# Nanobody substitutions against a Phytophthora fragariae RXLR effector

The target is a WY-domain-containing RXLR effector protein from Phytophthora fragariae.

Target sequence: MADWHVVQQRMMPDETNADFAAALRDLGGNNMIRERVLLAQFYRSLDRTTRLLVKQRPKPATLEKAVGKATEINAD

Starting nanobody, numbered sequentially like the target: EVQLVESGGGQVETGGSLRLSCQASGSTSRIFVVAWFRQRPGKEREFVATILWGIGYTTYGSSVKGRFTISRDNAKSTVYLQMNSLKPEDTAVYYCYAVYGLRNSWGQGTQVTVSS

Predicted complex (target, then binder):
Amino acid sequence: MADWHVVQQRMMPDETNADFAAALRDLGGNNMIRERVLLAQFYRSLDRTTRLLVKQRPKPATLEKAVGKATEINAD
Amino acid sequence: EVQLVESGGGQVETGGSLRLSCQASGSTSRIFVVAWFRQRPGKEREFVATILWGIGYTTYGSSVKGRFTISRDNAKSTVYLQMNSLKPEDTAVYYCYAVYGLRNSWGQGTQVTVSS
């Protein structure tokens, strides 16, 4: 799991969204914050349309997959 | 779409305290996480503290743990960094940083100078 100092170094505008998502999740590992809680926080941060589309099947099981799916939706 | 303005920086003696503020405006309901970073003279920007907006979970860099506290005021869309027991090595420009959706924003920074 990437720690917060890796997040700091990779939170530049031109970084890949997968690296960005991995860095964001280091706050929540399974022992501190459950993945469901992180996903809920991330979904709340999305605009309504993107959120609805990301939550369609197959529903993302991880923050990394949710960020990737949201990125693909917004790229279209 | 989220704008951040830092304030509260200044000069203080070793052992003193300062409280930084980061006022967020715009689409603040979309904020996922807010963090403080700092850039010391001649160094790269480094992580200081973070708060997960919705549930208030916080984490700290090892060099500030126990001395700094990040908090927020939900009603004012404001995040604070309380800095206690300040040392000369805490001298830096402090930046507020927010992530919202797939976007992020940086504040312009506020200077903190800790004199001997």

All structures and binding outcomes here are computed, and none has been tested experimentally.

## N104→K

In the starting design, the current lead, CDR3 residue N104 only grazes target M11. Lysine here is predicted to be deleterious. The candidate has no reliable docked position, which the loss of so marginal a contact does not explain.

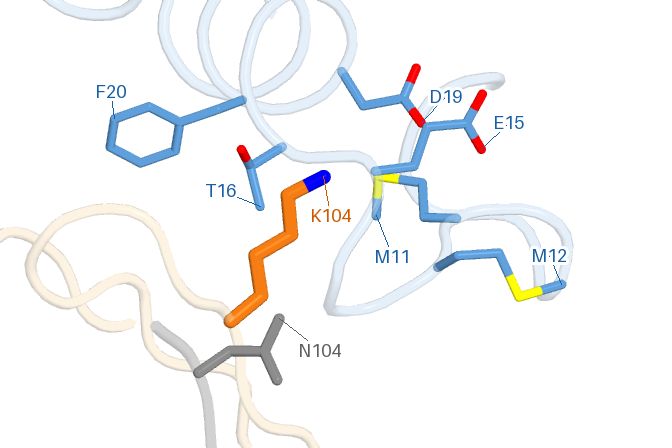
N104→K near target M11 and M12, with the old side chain gray, the new one orange and target residues blue. Here and below, any dashes link polar atoms that lie close in one sampled model; the text goes by what most predictions agree on, which may be fewer bonds.

## L102→H

L102 in CDR3 rests against target F42, A70, T71 and N74. The substitution is expected to hurt, and the binding mode becomes uncertain. A polar imidazole probably suits the nonpolar surface of F42 and A70 less well than leucine does.

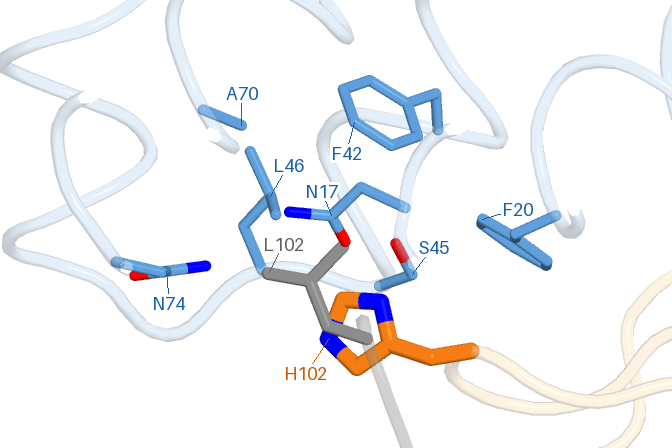
L102→H beside target F42, A70 and N74.

## S29→G/F32→L

In CDR1, S29 forms a backbone hydrogen bond with target R44, and F32 lies against target L24, Q41 and F42. Together the substitutions are predicted to be deleterious, leaving no dependable model of the complex. Glycine may loosen the loop, or leucine may underfill the ring's space.

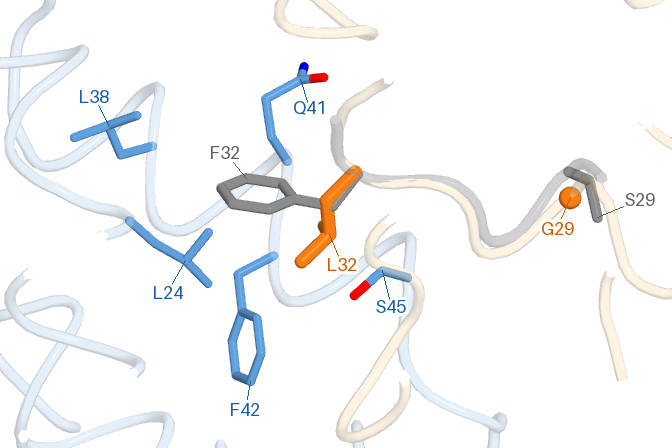
S29→G/F32→L overlaid on the lead's pose, with target L24, Q41 and F42.

## G54→I/L102→K

The backbone of CDR2 residue G54 hydrogen-bonds to target Q41, while L102 covers the patch around target F42 and A70. This candidate is expected to hurt binding and cannot be placed with confidence. A charge on that patch is a plausible cause, though isoleucine may contribute.

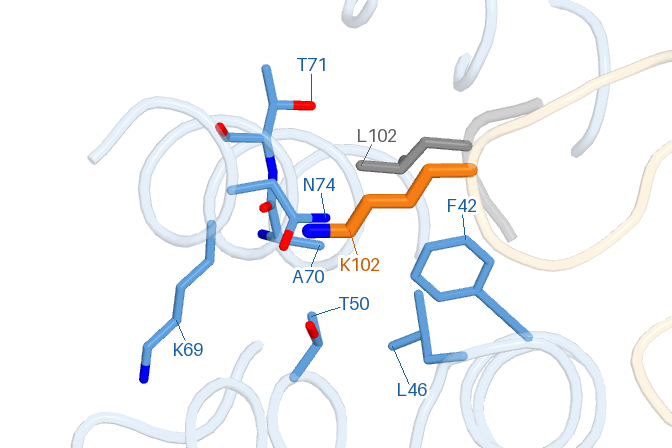
L102→K overlaid on the lead's pose, with target F42, A70 and N74.

## F32→A

This substitution removes the ring that meets target L24, Q41 and F42. It is predicted to be deleterious, with no clear binding mode remaining. Because F32 alone changes, the result suggests that its bulk is needed between these target helices.

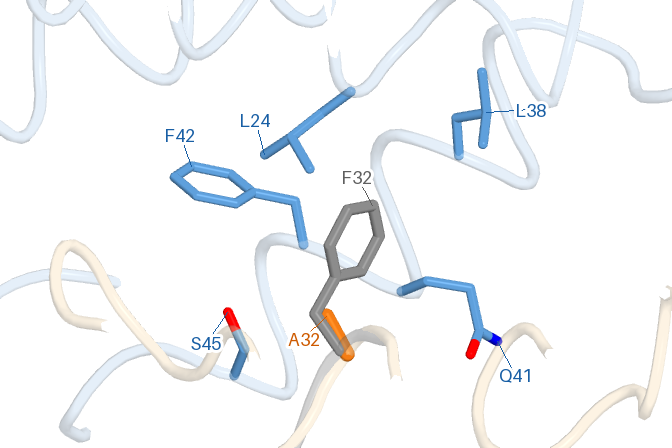
F32→A overlaid on the lead's pose, with target L24, Q41 and F42.

## F32→L/W53→Y/T59→S/Y97→D

Alongside the F32 ring, three lightly engaged residues change: CDR2 W53 near target Q41 and R44, CDR2 T59 near target L27, and CDR3 Y97 near target M11 and F20. The combination is expected to hurt, and docking is unresolved. Losing the ring or bringing aspartate near hydrophobic residues could each be responsible.

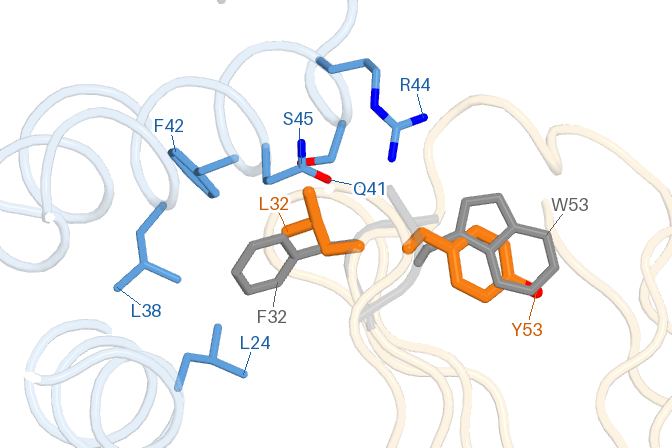
F32→L and W53→Y overlaid on the lead's pose, with target Q41, F42 and R44.

## R30→D/G54→N/L102→G/N104→K

CDR1 residue R30 lies against target S45 and hydrogen-bonds to its backbone. G54 bonds to target Q41, L102 covers target F42 and A70, and N104 skims target M11. The set is predicted to be deleterious and yields no trustworthy placement. Deleting the leucine side chain and reversing the charge at position 30 are both plausible costs.

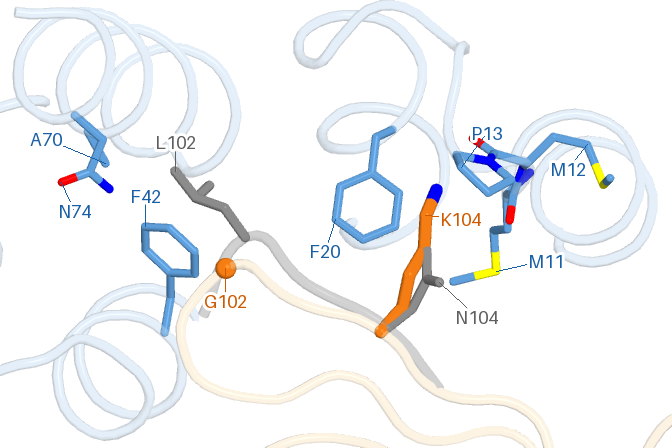
L102→G and N104→K overlaid on the lead's pose, with target M11, F42 and A70.

## R30→N/F32→I/G54→L/Y57→M

R30, F32 and G54 engage the target helix carrying Q41 and S45, and CDR2 residue Y57 contacts target M32 and I33. Changing all four is expected to hurt. The modelled orientation is unreliable, perhaps because both CDR1 side chains shrink, but no single substitution can be blamed.

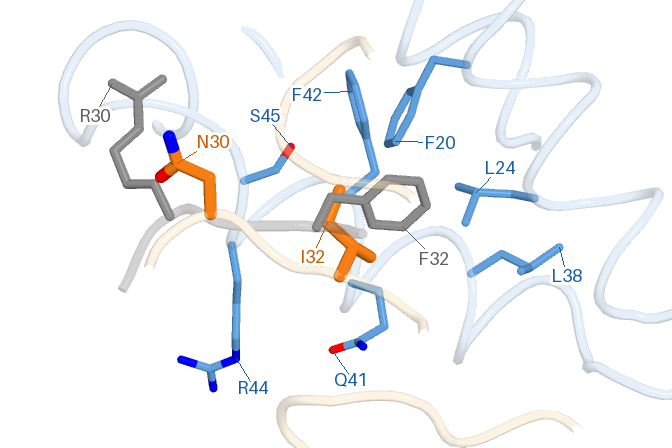
R30→N and F32→I near target L24, F42 and S45.

## G54→T/L102→Y

G54 supplies the backbone bond to target Q41, and L102 meets target F42, A70, T71 and N74. The pair is predicted to be deleterious, and the complex is poorly defined. Tyrosine may be too large or polar for the leucine site, although threonine's effect is not separable.

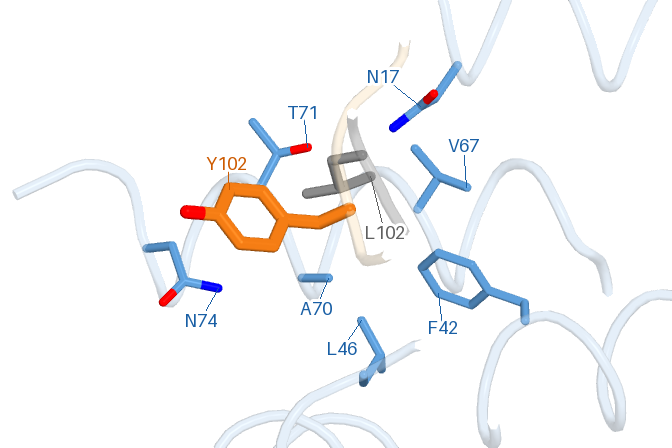
L102→Y beside target F42, A70 and N74.

## R30→N/T50→R/Y57→E/N104→W

R30 binds target S45, CDR2 residue T50 touches target L27, Y57 meets target M32 and I33, and N104 brushes target M11. These substitutions are expected to hurt, and no convincing arrangement emerges. Placing charges at positions 50 and 57, both facing hydrophobic side chains, may be part of the cause.

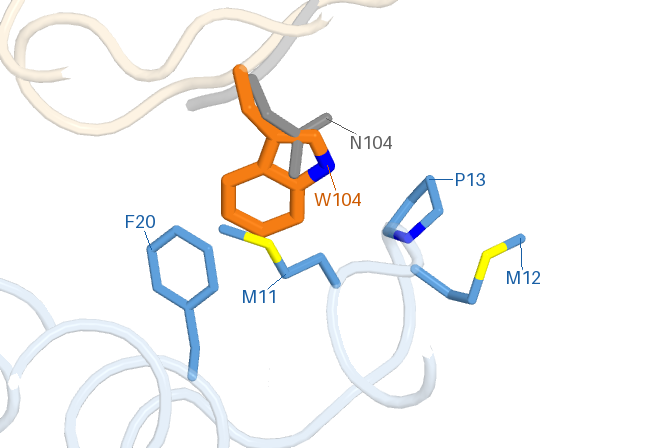
N104→W overlaid on the lead's pose, with target M11, M12 and P13.

## F32→H/T59→S

F32 sits against target L24, Q41 and F42, whereas T59 hardly reaches target L27. The candidate is predicted to be deleterious, with docking again uncertain. Histidine keeps a ring but is smaller and more polar, so position 32 may need hydrophobic bulk as well as flatness.

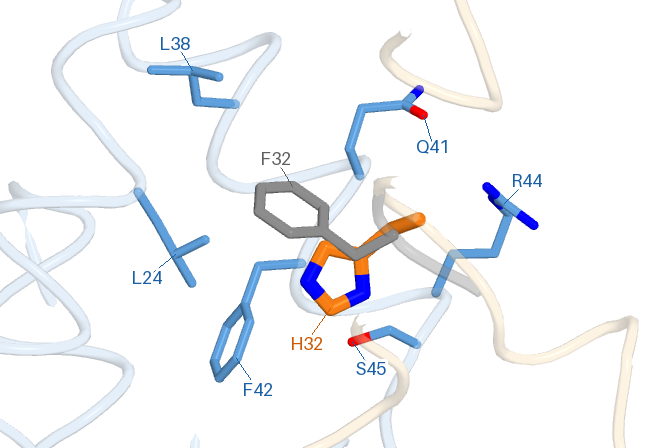
F32→H overlaid on the lead's pose, with target L24, Q41 and F42.

## G54→L

G54 has no side chain and holds target Q41 through its backbone. Leucine alone is predicted to be beneficial, and this candidate becomes the current lead.

L54 trades the hydrogen bond for contact with target R44, probably along its aliphatic stem. Elsewhere, binder F32 reaches target L63, and binder L52 meets target L27 and L38. Binder T50, Y57 and L102 lose contact with target L27, I33 and T71, respectively. The gain may reflect a resettled interface, and it suggests that the earlier candidate containing L54 suffered from its other substitutions.

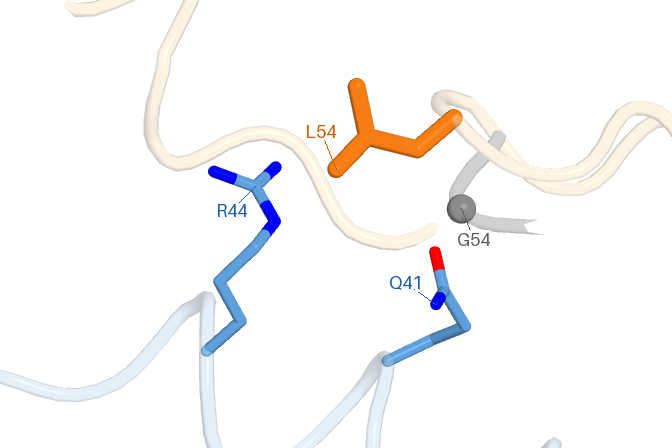
G54→L beside target Q41 and R44.

## T59→V/V99→W

In the current lead, T59 contacts target A23 and L27, and CDR3 residue V99 contacts target M11. The pair is expected to help, and both substitutions are carried forward.

V59 keeps the threonine contacts and adds target D26. W99 spans target V7, M11, L24, F42 and V67. Its indole plausibly fills a hydrophobic hollow that valine cannot, although this candidate does not separate the two effects.

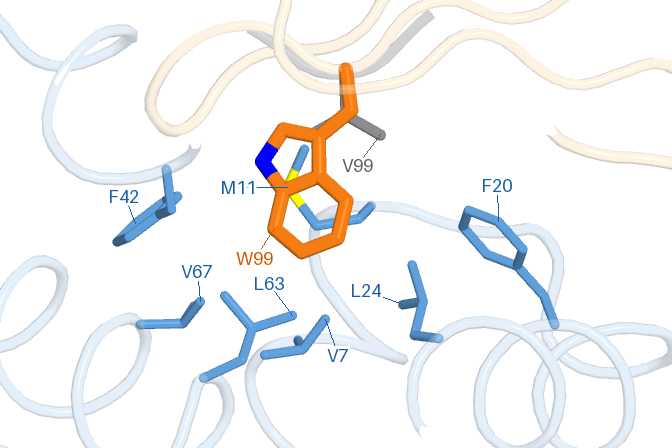
V99→W among target M11, L24, F42 and V67.

## L54→G/I55→V/V59→T/N104→Q

In CDR2, L54 leans on target R44, I55 on target V37 and Q41, and V59 on target A23, D26 and L27. N104 now hydrogen-bonds to the backbone of target R10. The combination is predicted to be neutral, so the current lead stays.

T59 keeps the valine contacts and V55 retains target V37. G54 only skims target Q41, Q104 sits loosely by target R10 to M12, and binder L102 loses a backbone bond to R10. These positions appear tolerant once W99 is present, though opposing effects could cancel.

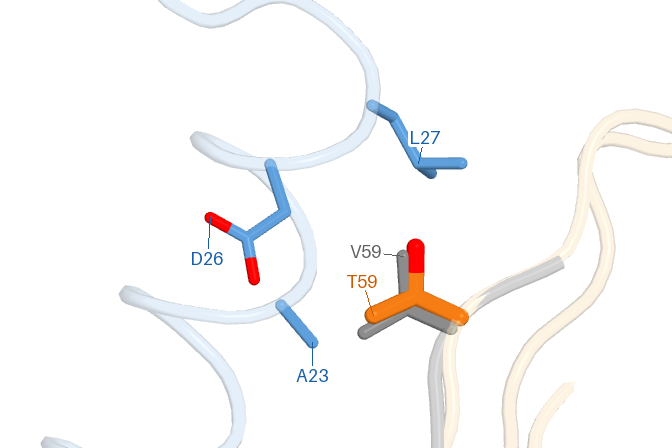
V59→T beside target A23, D26 and L27.

## V33→L/V34→I/Y57→Q/N104→K

In CDR1, V33 grazes target F20 and V34 has no persistent target contact. Y57 lies against target R34, and N104 bonds to the backbone of target R10. This set is predicted to be beneficial and becomes the current lead.

L33 now rests on target F20, while I34 still makes no lasting contact. Q57 meets target L27 and hydrogen-bonds to its backbone, K104 lies along target Q9, and binder framework R45 gains a backbone bond to target N17. Binder I55 loses target V37, W99 loses target V7, and Y97 loses a bond to the target M11 backbone.

Better coverage of F20 and the new hydrogen bonds may outweigh these losses. Lysine at 104 was unfavorable alone in the starting design, so it either depends on context or is offset by its partners.

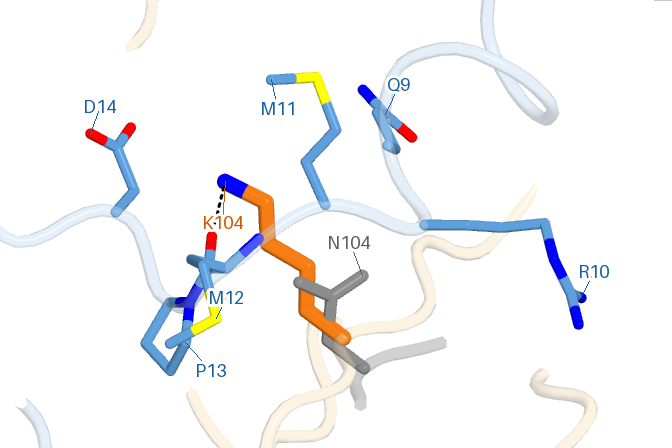
N104→K near target Q9, R10 and M11.

## W99→V

W99 sits among target L24, F42, L63 and V67. Restoring valine is predicted to be strongly deleterious, and the lead keeps tryptophan.

V99 reaches only target M11. Binder F32 loses target L63, and Q57 loses its bond to target L27. New contacts from binder F32 to target M11, binder F37 to target P13 and the L54 backbone to target Q41 evidently do not compensate. This isolated change supports W99 as a central hydrophobic anchor.

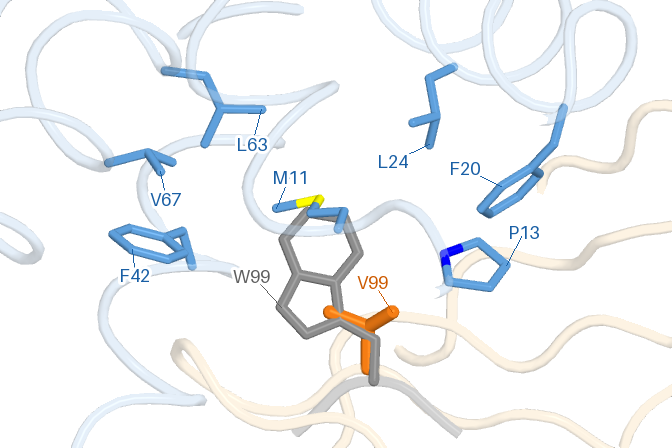
W99→V among target M11, L24, F42, L63 and V67.

## The best design and what the target favors

The best design carries V33→L/V34→I/G54→L/Y57→Q/T59→V/V99→W/N104→K. It is predicted to be far better than the start, with moderate confidence in its interface.

Final sequence: EVQLVESGGGQVETGGSLRLSCQASGSTSRIFLIAWFRQRPGKEREFVATILWLIGQTVYGSSVKGRFTISRDNAKSTVYLQMNSLKPEDTAVYYCYAWYGLRKSWGQGTQVTVSS

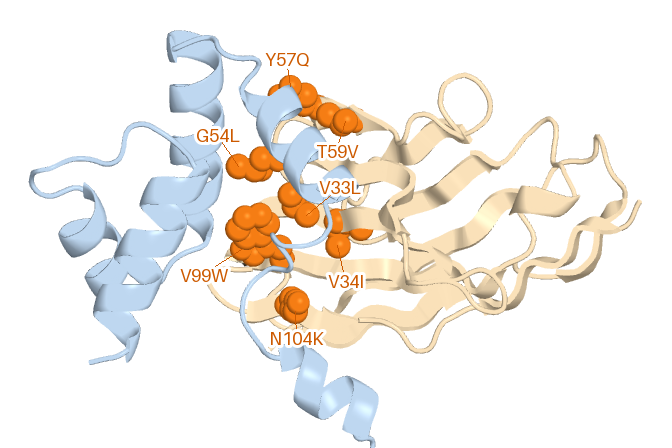
The final complex, with the target pale blue, the binder pale orange and side chains that differ from the start as orange spheres.

The predictions favor large hydrophobic side chains between the target's helices: tryptophan at binder position 99 against L24, F42, L63 and V67, phenylalanine at 32 against L38, Q41, F42 and L63, and leucine at 102 against F42, A70 and N74. Binder L33, F37, F47 and Y97 cover target F20, while L52 and V59 cover target L27.

Around this core, the models retain hydrogen bonds from binder residues 29 to 31 and G101 to target R44 through L46, from Q57 to the target L27 backbone, and from framework W106 to target Q9. Leucine at 54 is favored in the starting context but appears less essential later, and position 59 seems to accept valine or threonine.

The predictions argue against shrinking positions 32 or 99 and against polar or charged replacements at 102. Candidates replacing R30 also fare worse, though that change is never tested alone.